The starting design was a 121-residue nanobody modelled against a face of β-strands on GrlR, a negative regulator from Escherichia. Every structure and outcome described here was computed, and no affinity was measured.

GrlR sequence: MIMKDGIYSLIFISSEDSCGEGVLVKNGNLITGGDIAFVYQGILSEEDDIILHVHRYNHEIPSVLNIDQDYQLVIPKKVLSNNSNAAVHCHVRGNEKLFVDVYAKFIEPLII

Starting nanobody: QVQLVESGGALVQPGGSLRLSCAASGFTDNIVFSRWYRQAPGKEREWVAYIDSAGGQTSYEDSVKGRFTISRDDARNTVYLQMNSLKPEDTAVYYCAKYALTESGKFETSWGQGTQVTVSS

Predicted starting complex, target first:
């Protein structure tokens, strides 16, 4: 795992060509974050693709995927081993036609 | 501002191959990834392939995996779609899209006008 611990800004664009923004925090194996409508939680694994749980807390704001329910994103494990500022292709678990492409930018390290 | 020109679409027989090109001009430094889409007559536009600007990740829609390859040439600001083993269901207008990150932290999308691919049965 090469992704360093810290706070990341996210921008993302869905399969529906809708844009969103958020924040992600990596602390060891824990990935947490959110945006103006959703919170994200996941655990990094060196052996499997990462499952990010996406929970809607603000129903007044439309999803970039037009999904009314909570869902899970599959993040490819191999992409997180790269050091580059590469975008990541994440699909909805069980429906590969629904996806987001995510660009993450490191902002700062965690305060310990 | 970015201008995109697709080229390479043609009429081919089933089993044939084509390479599509998507050439970008203008300011391209803030482009973070590109996609190919296609739209068949009477159907919704569908995603085909993805490539990031760093060249580390590619992804494909299931029906084209193993047949299509997306690549890029940074010196020419061009993204390619190599299409092999073409089938009649691949008949569509193919569009490229490039996604730039603006100073305000939002995506700005540029689209080409499309290139027609026809696979005769």
């Amino acid at each position: 795992m090469i992704m360093k611990d810290g706070i990341y800004s996210l921008i993302f664009i869905s399969s529906e060509d809708s844009c969103g923004e958020g924040v992600l925090v990596k602390n060891g194996n824990l990935i947490t974050g959110g945006d103006i409508a959703f919170v994200y939680q996941g655990i990094l694994s060196e052996e499997d693709d990462i499952i990010l749980h996406v929970h809607r807390y603000n129903h007044e704001i439309p999803s970039v995927l037009n999904i009314d329910q909570d869902y899970q994103l599959v993040i490819p494990k191999k992409v997180l081993s790269n050091n580059s500022n590469a975008a990541v292709h994440c699909h909805v678990r069980g429906n590969e036609k629904l996806f987001v492409d995510v660009y993450a930018k490191f902002i700062e390290p965690l305060i310990i | 501002q970015v201008q995109l020109v697709e080229s390479g679409g043609a009429l081919v027989q089933p089993g044939g191959s084509l390479r599509l090109s998507c050439a970008a001009s203008g300011f391209t430094d803030n482009i973070v990834f590109s996609r190919w889409y296609r739209q068949a007559p009477g159907k919704e536009r569908e995603w085909v392939a993805y490539i990031d600007s760093a060249g580390g990740q590619t992804s494909y829609e299931d029906s084209v995996k193993g047949r299509f390859t997306i690549s890029r040439d940074d010196a020419r600001n061009t993204v390619y779609l190599q299409m092999n083993s073409l089938k009649p269901e691949d008949t569509a207008v193919y569009y490229c899209a490039k996604y730039a990150l603006t100073e305000s932290g939002k995506f700005e999308t540029s689209w080409g006008q499309g290139t027609q691919v026809t696979v005769s049965s």

Numbering runs sequentially along each chain, without an antibody scheme, and residues are the nanobody's unless assigned to the target. In CDR1, F33 lay on target I13, A87 and D101, while R35 formed a salt bridge with that aspartate. Y50, Q57 and S59 of CDR2 gathered around target H89, alongside framework W47. In CDR3, F107 covered target I11, F12, I13 and C19, and K106 paired with target E21. Each step mutated the incumbent, the best design up to that point.

## Step 1: Q57E and F107I

There was reason to expect much weaker binding from Q57E with F107I. Q57 had hydrogen-bonded to the backbone of target H89, and F107 had covered the hydrophobic patch around target I13. The variant could not be placed reliably, so the cost of the new charge could not be separated from that of reshaping the hydrophobic contact.

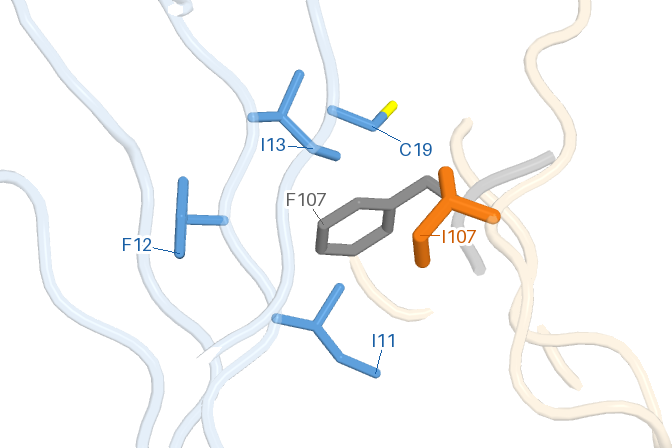
F107I beside target I11, F12, I13 and C19, with the old side chain gray, the new one orange and the target's residues blue. Dashes in these pictures mark polar contacts in a single prediction; the text goes by what most predictions agree on, which may be fewer bonds.

## Step 2: F33V and F107I

Under F33V and F107I, the predicted interface became far weaker. Both rings had rested on target I13, and no dependable pose survived their replacement. Shorter, β-branched side chains may have fitted that surface poorly.

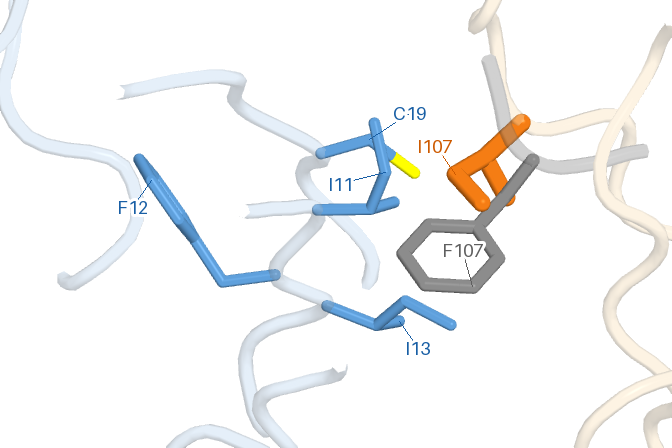
F107I against target I11, F12, I13 and C19.

## Step 3: Q57F and Y99N

Q57F with Y99N was computed to be much looser than the incumbent. Phenylalanine lacks the amide Q57 could offer the backbone of target H89, and asparagine was probably too short to follow Y99 in packing on target I13 and hydrogen-bonding to target D17. The variant's own placement was uncertain.

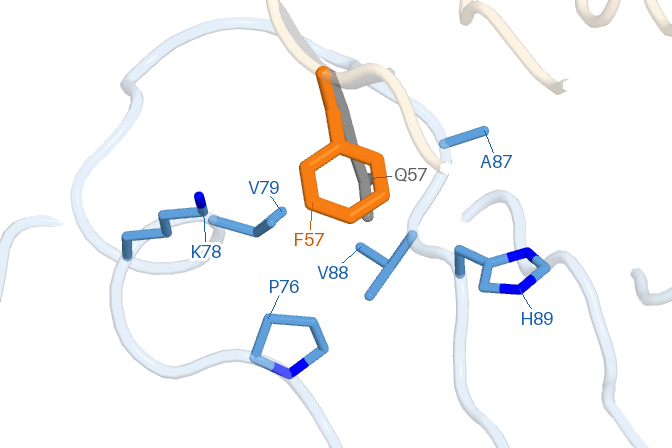
Q57F, laid onto the earlier pose, near target P76, K78, A87 and H89.

## Step 4: Q57L and F107V

Q57L and F107V greatly loosened the nanobody's modelled hold. Leucine removed the polar group beside target H89, and valine offered less surface to the patch around target I13. Without a trustworthy pose, either remained a plausible cause.

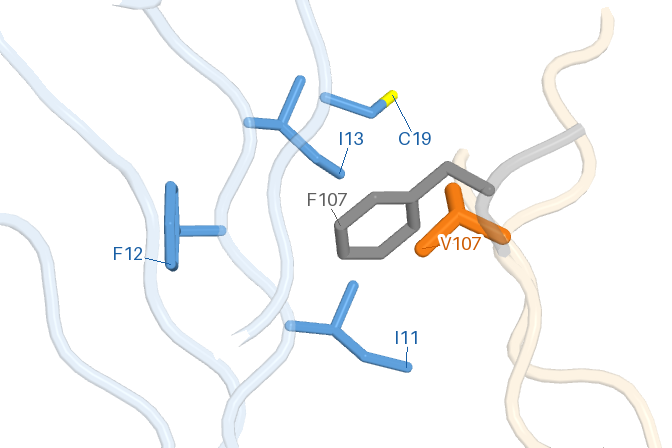
F107V with target I11, F12, I13 and C19.

## Step 5: F33L and Y50K

For F33L with Y50K, predicted binding was far lower. Both aromatics had packed against target D101, and Y50 had also met target H89 and hydrogen-bonded to the backbone of target A87. Lysine might in principle pair with the aspartate, but no convincing complex emerged.

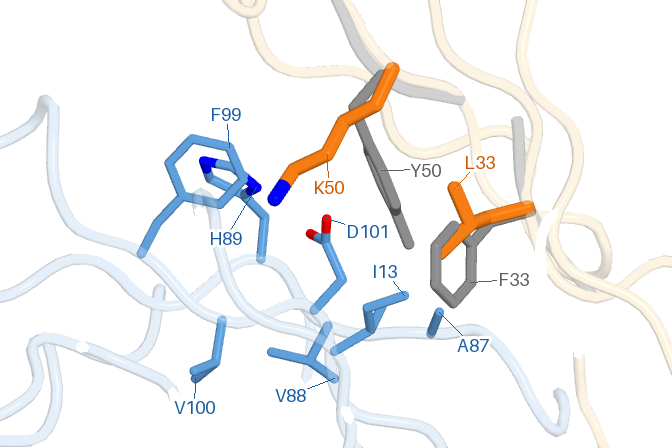
Y50K and F33L, laid onto the earlier pose, among target I13, A87, H89 and D101.

## Step 6: Y99F and F107Y

With Y99F and F107Y, expected affinity worsened sharply. The pair removed the hydroxyl that bonded to target D17 and added one at the hydrophobic patch around target I13. Either could have been costly, though the model was too uncertain to say.

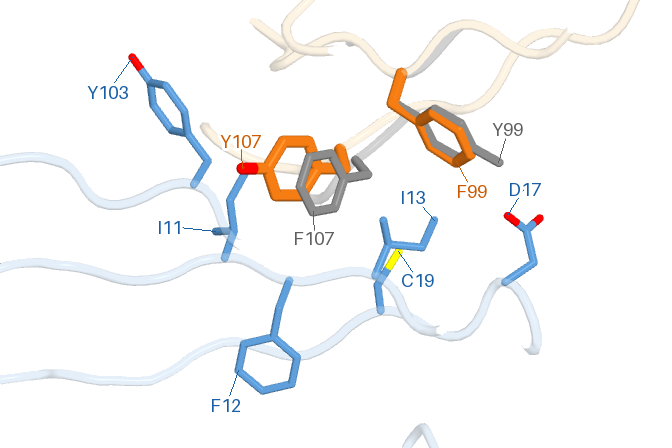
F107Y and Y99F, laid onto the earlier pose, near target I11, I13, D17 and C19.

## Step 7: G105E and F107L

The calculations gave reason to expect stronger binding from G105E with F107L, and this variant became the incumbent. G105 had only grazed target I11 and E21, whereas the nanobody's new E105 formed a salt bridge with the target's K105. L107 kept target I11, F12 and I13 but let go of C19, so this patch evidently did not require a ring.

Elsewhere, Y50 gained a hydrogen bond to the backbone of target V88. F33 left target A87, R35 lost its bond to the backbone of target S14, and Y99 lost its bond to target D17. The added charge pair plausibly outweighed these losses, but neither mutation was tested alone.

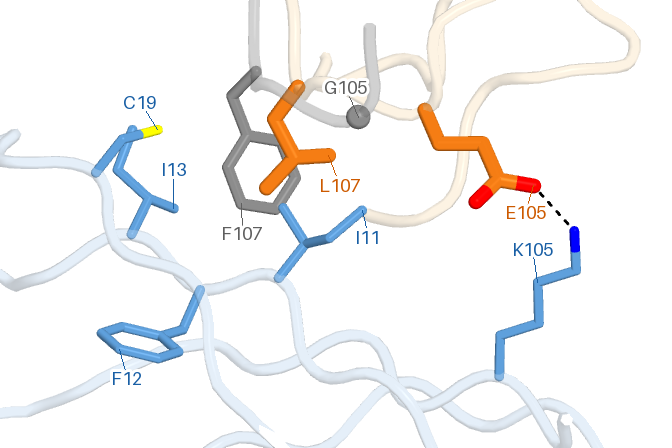
F107L and G105E with target I11, F12, I13, C19 and K105.

## Step 8: V32I and E103P

Under V32I and E103P, the modelled interface was far weaker than the new incumbent's. V32 in CDR1 had packed on target Y103, while E103 in CDR3 had no persistent contact. Isoleucine may have crowded the tyrosine, or proline may have bent the loop, but there was no reliable pose to check.

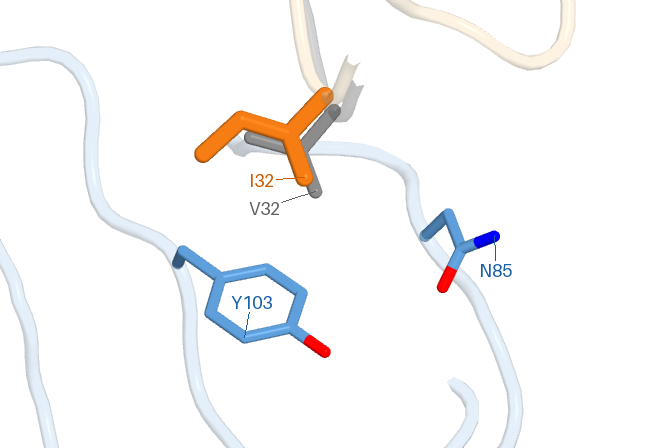
V32I beside target N85 and Y103.

## Step 9: F33R and Y50Q

F33R with Y50Q was predicted to bind much more loosely than the incumbent. F33 had lain on target I13 and D101, and Y50 on target V88, H89 and D101. The variant found no settled position, suggesting that flexible polar chains substituted poorly for these rings, even with an acid nearby for arginine.

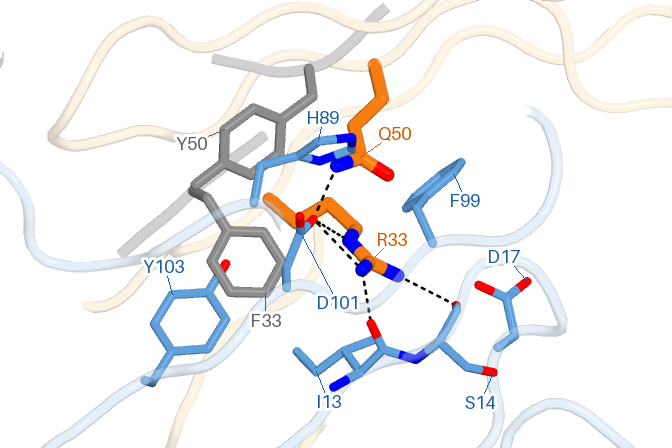
F33R and Y50Q among target I13, D17, H89 and D101.

## Step 10: F33N and L101W

F33N and L101W left the computed grip far looser. Asparagine removed hydrophobic surface facing target I13, and tryptophan added bulk where L101 of CDR3 had met target Y103. The resulting pose was too doubtful to apportion blame.

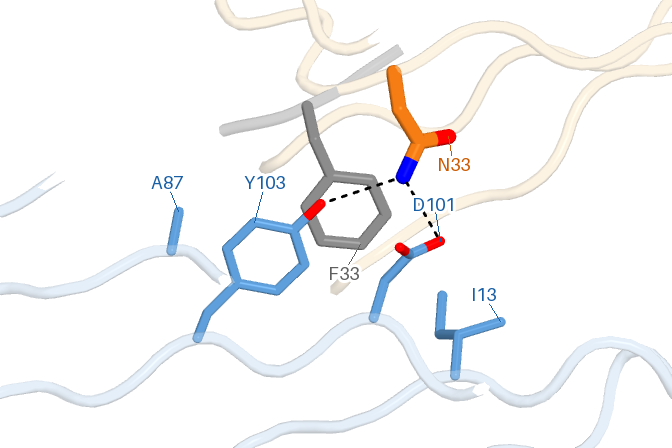
F33N with target I13, A87, D101 and Y103.

## Step 11: Y50A and S59A

For Y50A with S59A, expected binding was much lower. Both residues had packed on target H89, and Y50 had also bonded to the backbone of target V88. Truncation presumably stripped away much of that contact, and no credible placement remained.

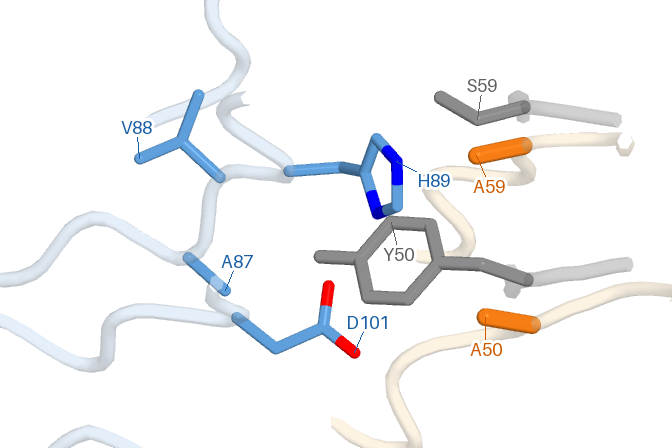
Y50A and S59A beside target A87, V88, H89 and D101.

## Step 12: S34T and A54I

With S34T and A54I, predicted affinity improved greatly, and both were carried forward. A54 in CDR2 had made no lasting contact, but I54 reached target N82, N85, A86, A87 and Y103. F33 also gained packing on target V102 and Y103, and D52 on target A87.

The larger hydrophobic side chain appeared to fill space that alanine had left open. Position 34 had no stable contact before or after, which made I54 the likelier contributor, although an indirect effect of T34 on CDR1 could not be excluded.

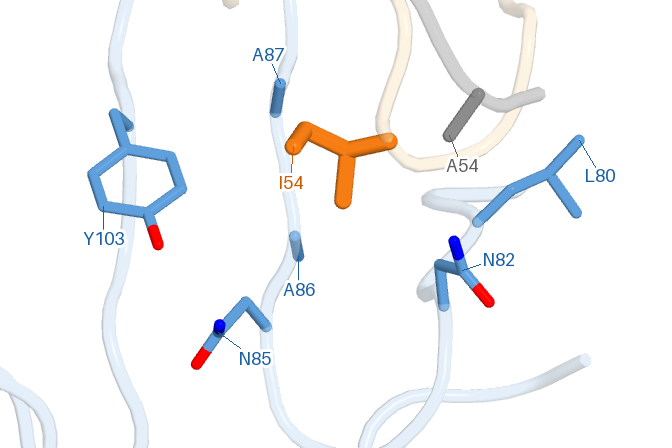
A54I among target L80, N82, N85, A86, A87 and Y103.

## Step 13: Y50T and Q57I

Y50T with Q57I was expected to make binding much weaker than the new incumbent's. T50 hydrogen-bonded to target D101 but gave up the tyrosine's packing on target V88 and H89 and its backbone bond. I57 reached target L80, where Q57 had by now only brushed the surface, and S59 bonded to target H89, while I54 lost target A87. The new contacts apparently could not replace the old.

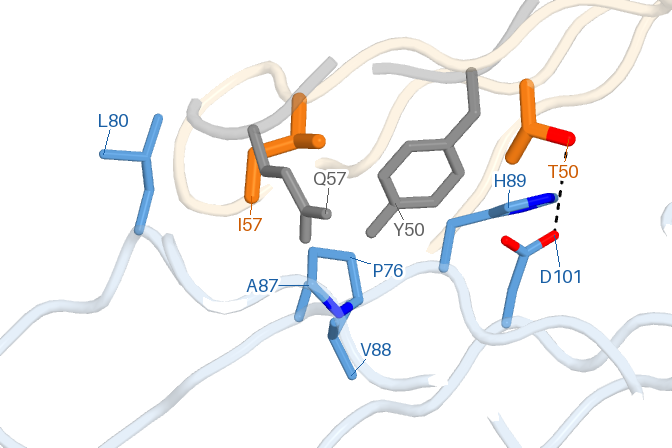
Y50T and Q57I near target L80, V88, H89 and D101.

## Step 14: Q57W and Y99M

Under Q57W and Y99M, the computed interface weakened greatly. W57 packed on target K78, M99 retained target I13, and framework Y37 gained a hydrogen bond to target D17. However, Y50 lost both its packing and its backbone bond at target V88, and I54 lost target A87. The bulky indole may have nudged CDR2 off that strand.

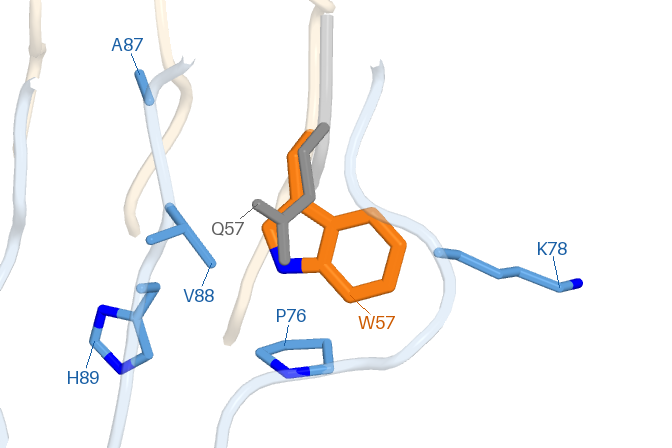
Q57W beside target P76, K78, A87, V88 and H89.

## Step 15: Y50S and I54H

Y50S with I54H was modelled as far looser than the incumbent. S50 scarcely reached target D101, and H54 kept only target Y103 from the isoleucine's site. R35 gained packing on target I13 and S59 a bond to target H89, seemingly too little to offset the depleted CDR2 contacts.

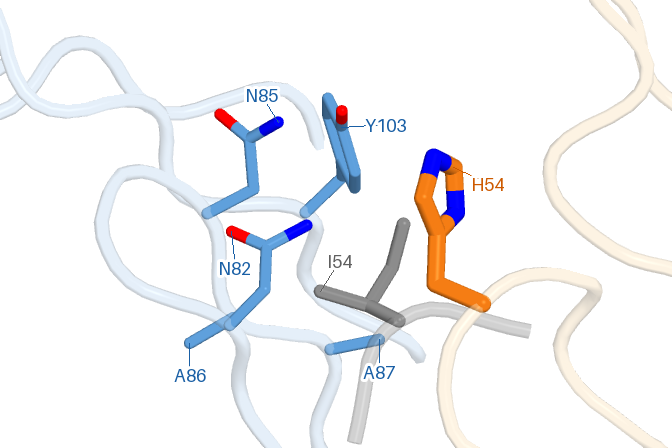
I54H among target N82, N85, A86, A87 and Y103.

## Step 16: R35Y and I54V

R35Y and I54V slackened the predicted hold severely. In the incumbent, R35 formed salt bridges with target D17 and D101, bonded to the backbone of target I13 and packed on target F99. Tyrosine could not supply that charge, and valine shortened the side chain facing target A86 and A87. No pose was firm enough to distinguish the effects.

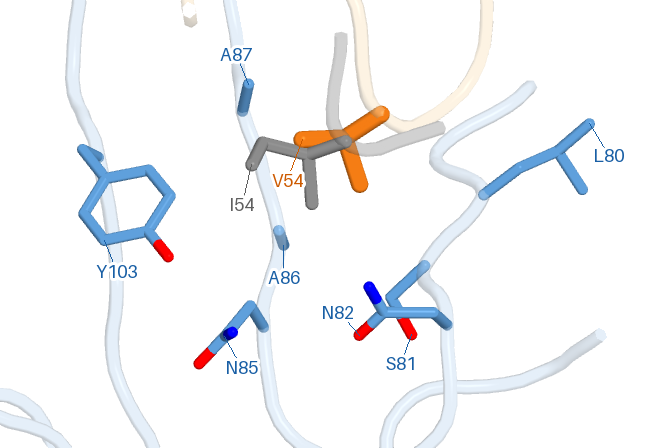
I54V near target N82, N85, A86, A87 and Y103.

## Step 17: D52F and S53T

For D52F with S53T, computed binding was far lower. D52 had sat against target A87, while S53 made no consistent contact. A phenyl ring may have been too large for this part of CDR2, but the variant gave no interpretable complex.

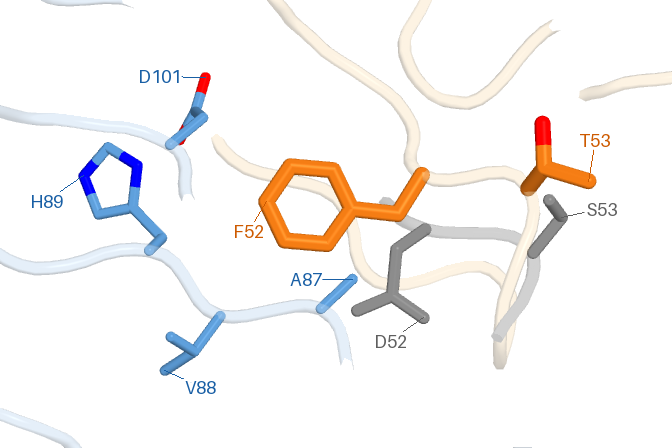
D52F and S53T with target A87, V88, H89 and D101.

## Step 18: D52E and L107Y

With D52E and L107Y, modelled affinity worsened greatly. Glutamate lengthened the side chain next to target A87, and tyrosine brought bulk and a hydroxyl where leucine had covered target I11, F12 and I13. The pose was unreliable, though the result echoed both the larger residue at 52 in step 17 and the tyrosine at 107 in step 6.

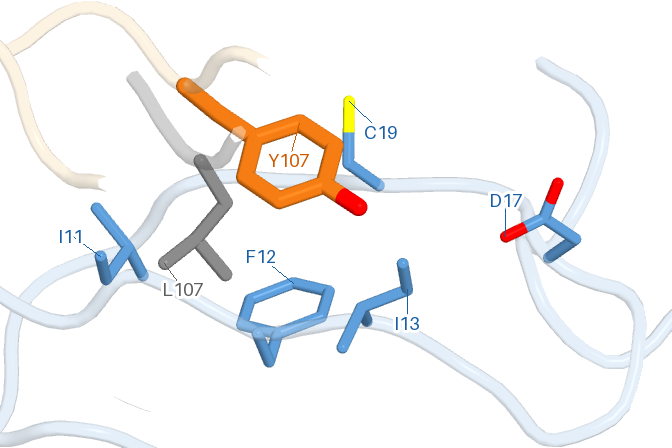
L107Y beside target I11, F12, I13, D17 and C19.

## The final design

The best design was the step 12 variant, carrying S34T, A54I, G105E and F107L. It ranked far above the start, and its interface was predicted with confidence.

Final nanobody: QVQLVESGGALVQPGGSLRLSCAASGFTDNIVFTRWYRQAPGKEREWVAYIDSIGGQTSYEDSVKGRFTISRDDARNTVYLQMNSLKPEDTAVYYCAKYALTESEKLETSWGQGTQVTVSS

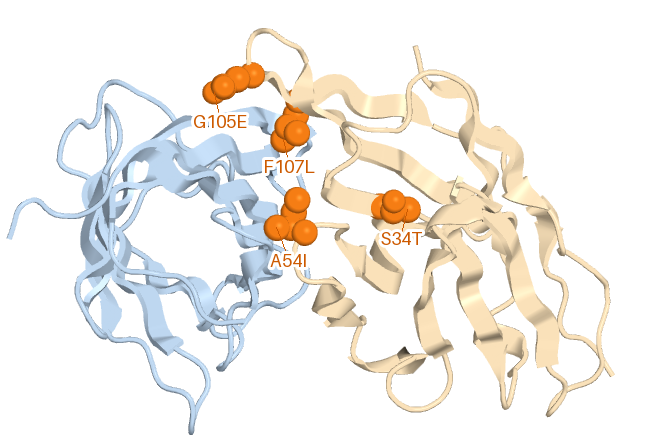
The final complex, with GrlR pale blue, the nanobody pale orange and the side chains that differ from the start as orange spheres.

## What GrlR wants from a binder

The predictions favored an aromatic centre, with F33 spanning target I13, A87 and D101 to Y103, Y50 holding target V88 and H89, and W47 on target H89 and F99. Aliphatic side chains flanked it: I54 between target N82, A87 and Y103, and L107 on target I11 to I13. Complementary charges completed the interface, with R35 facing target D17 and D101, E105 facing target K105, and K106 facing target E21.

The predictions disfavored every variant that replaced F33, R35, Y50, Q57 or Y99, enlarged D52, exchanged I54 for valine or histidine, or put isoleucine, valine or tyrosine at 107. Because mutations always came in pairs, these are cautions rather than verdicts on single residues. The favored approach kept the central rings and arginine while extending small side chains toward unused surface or an opposite charge.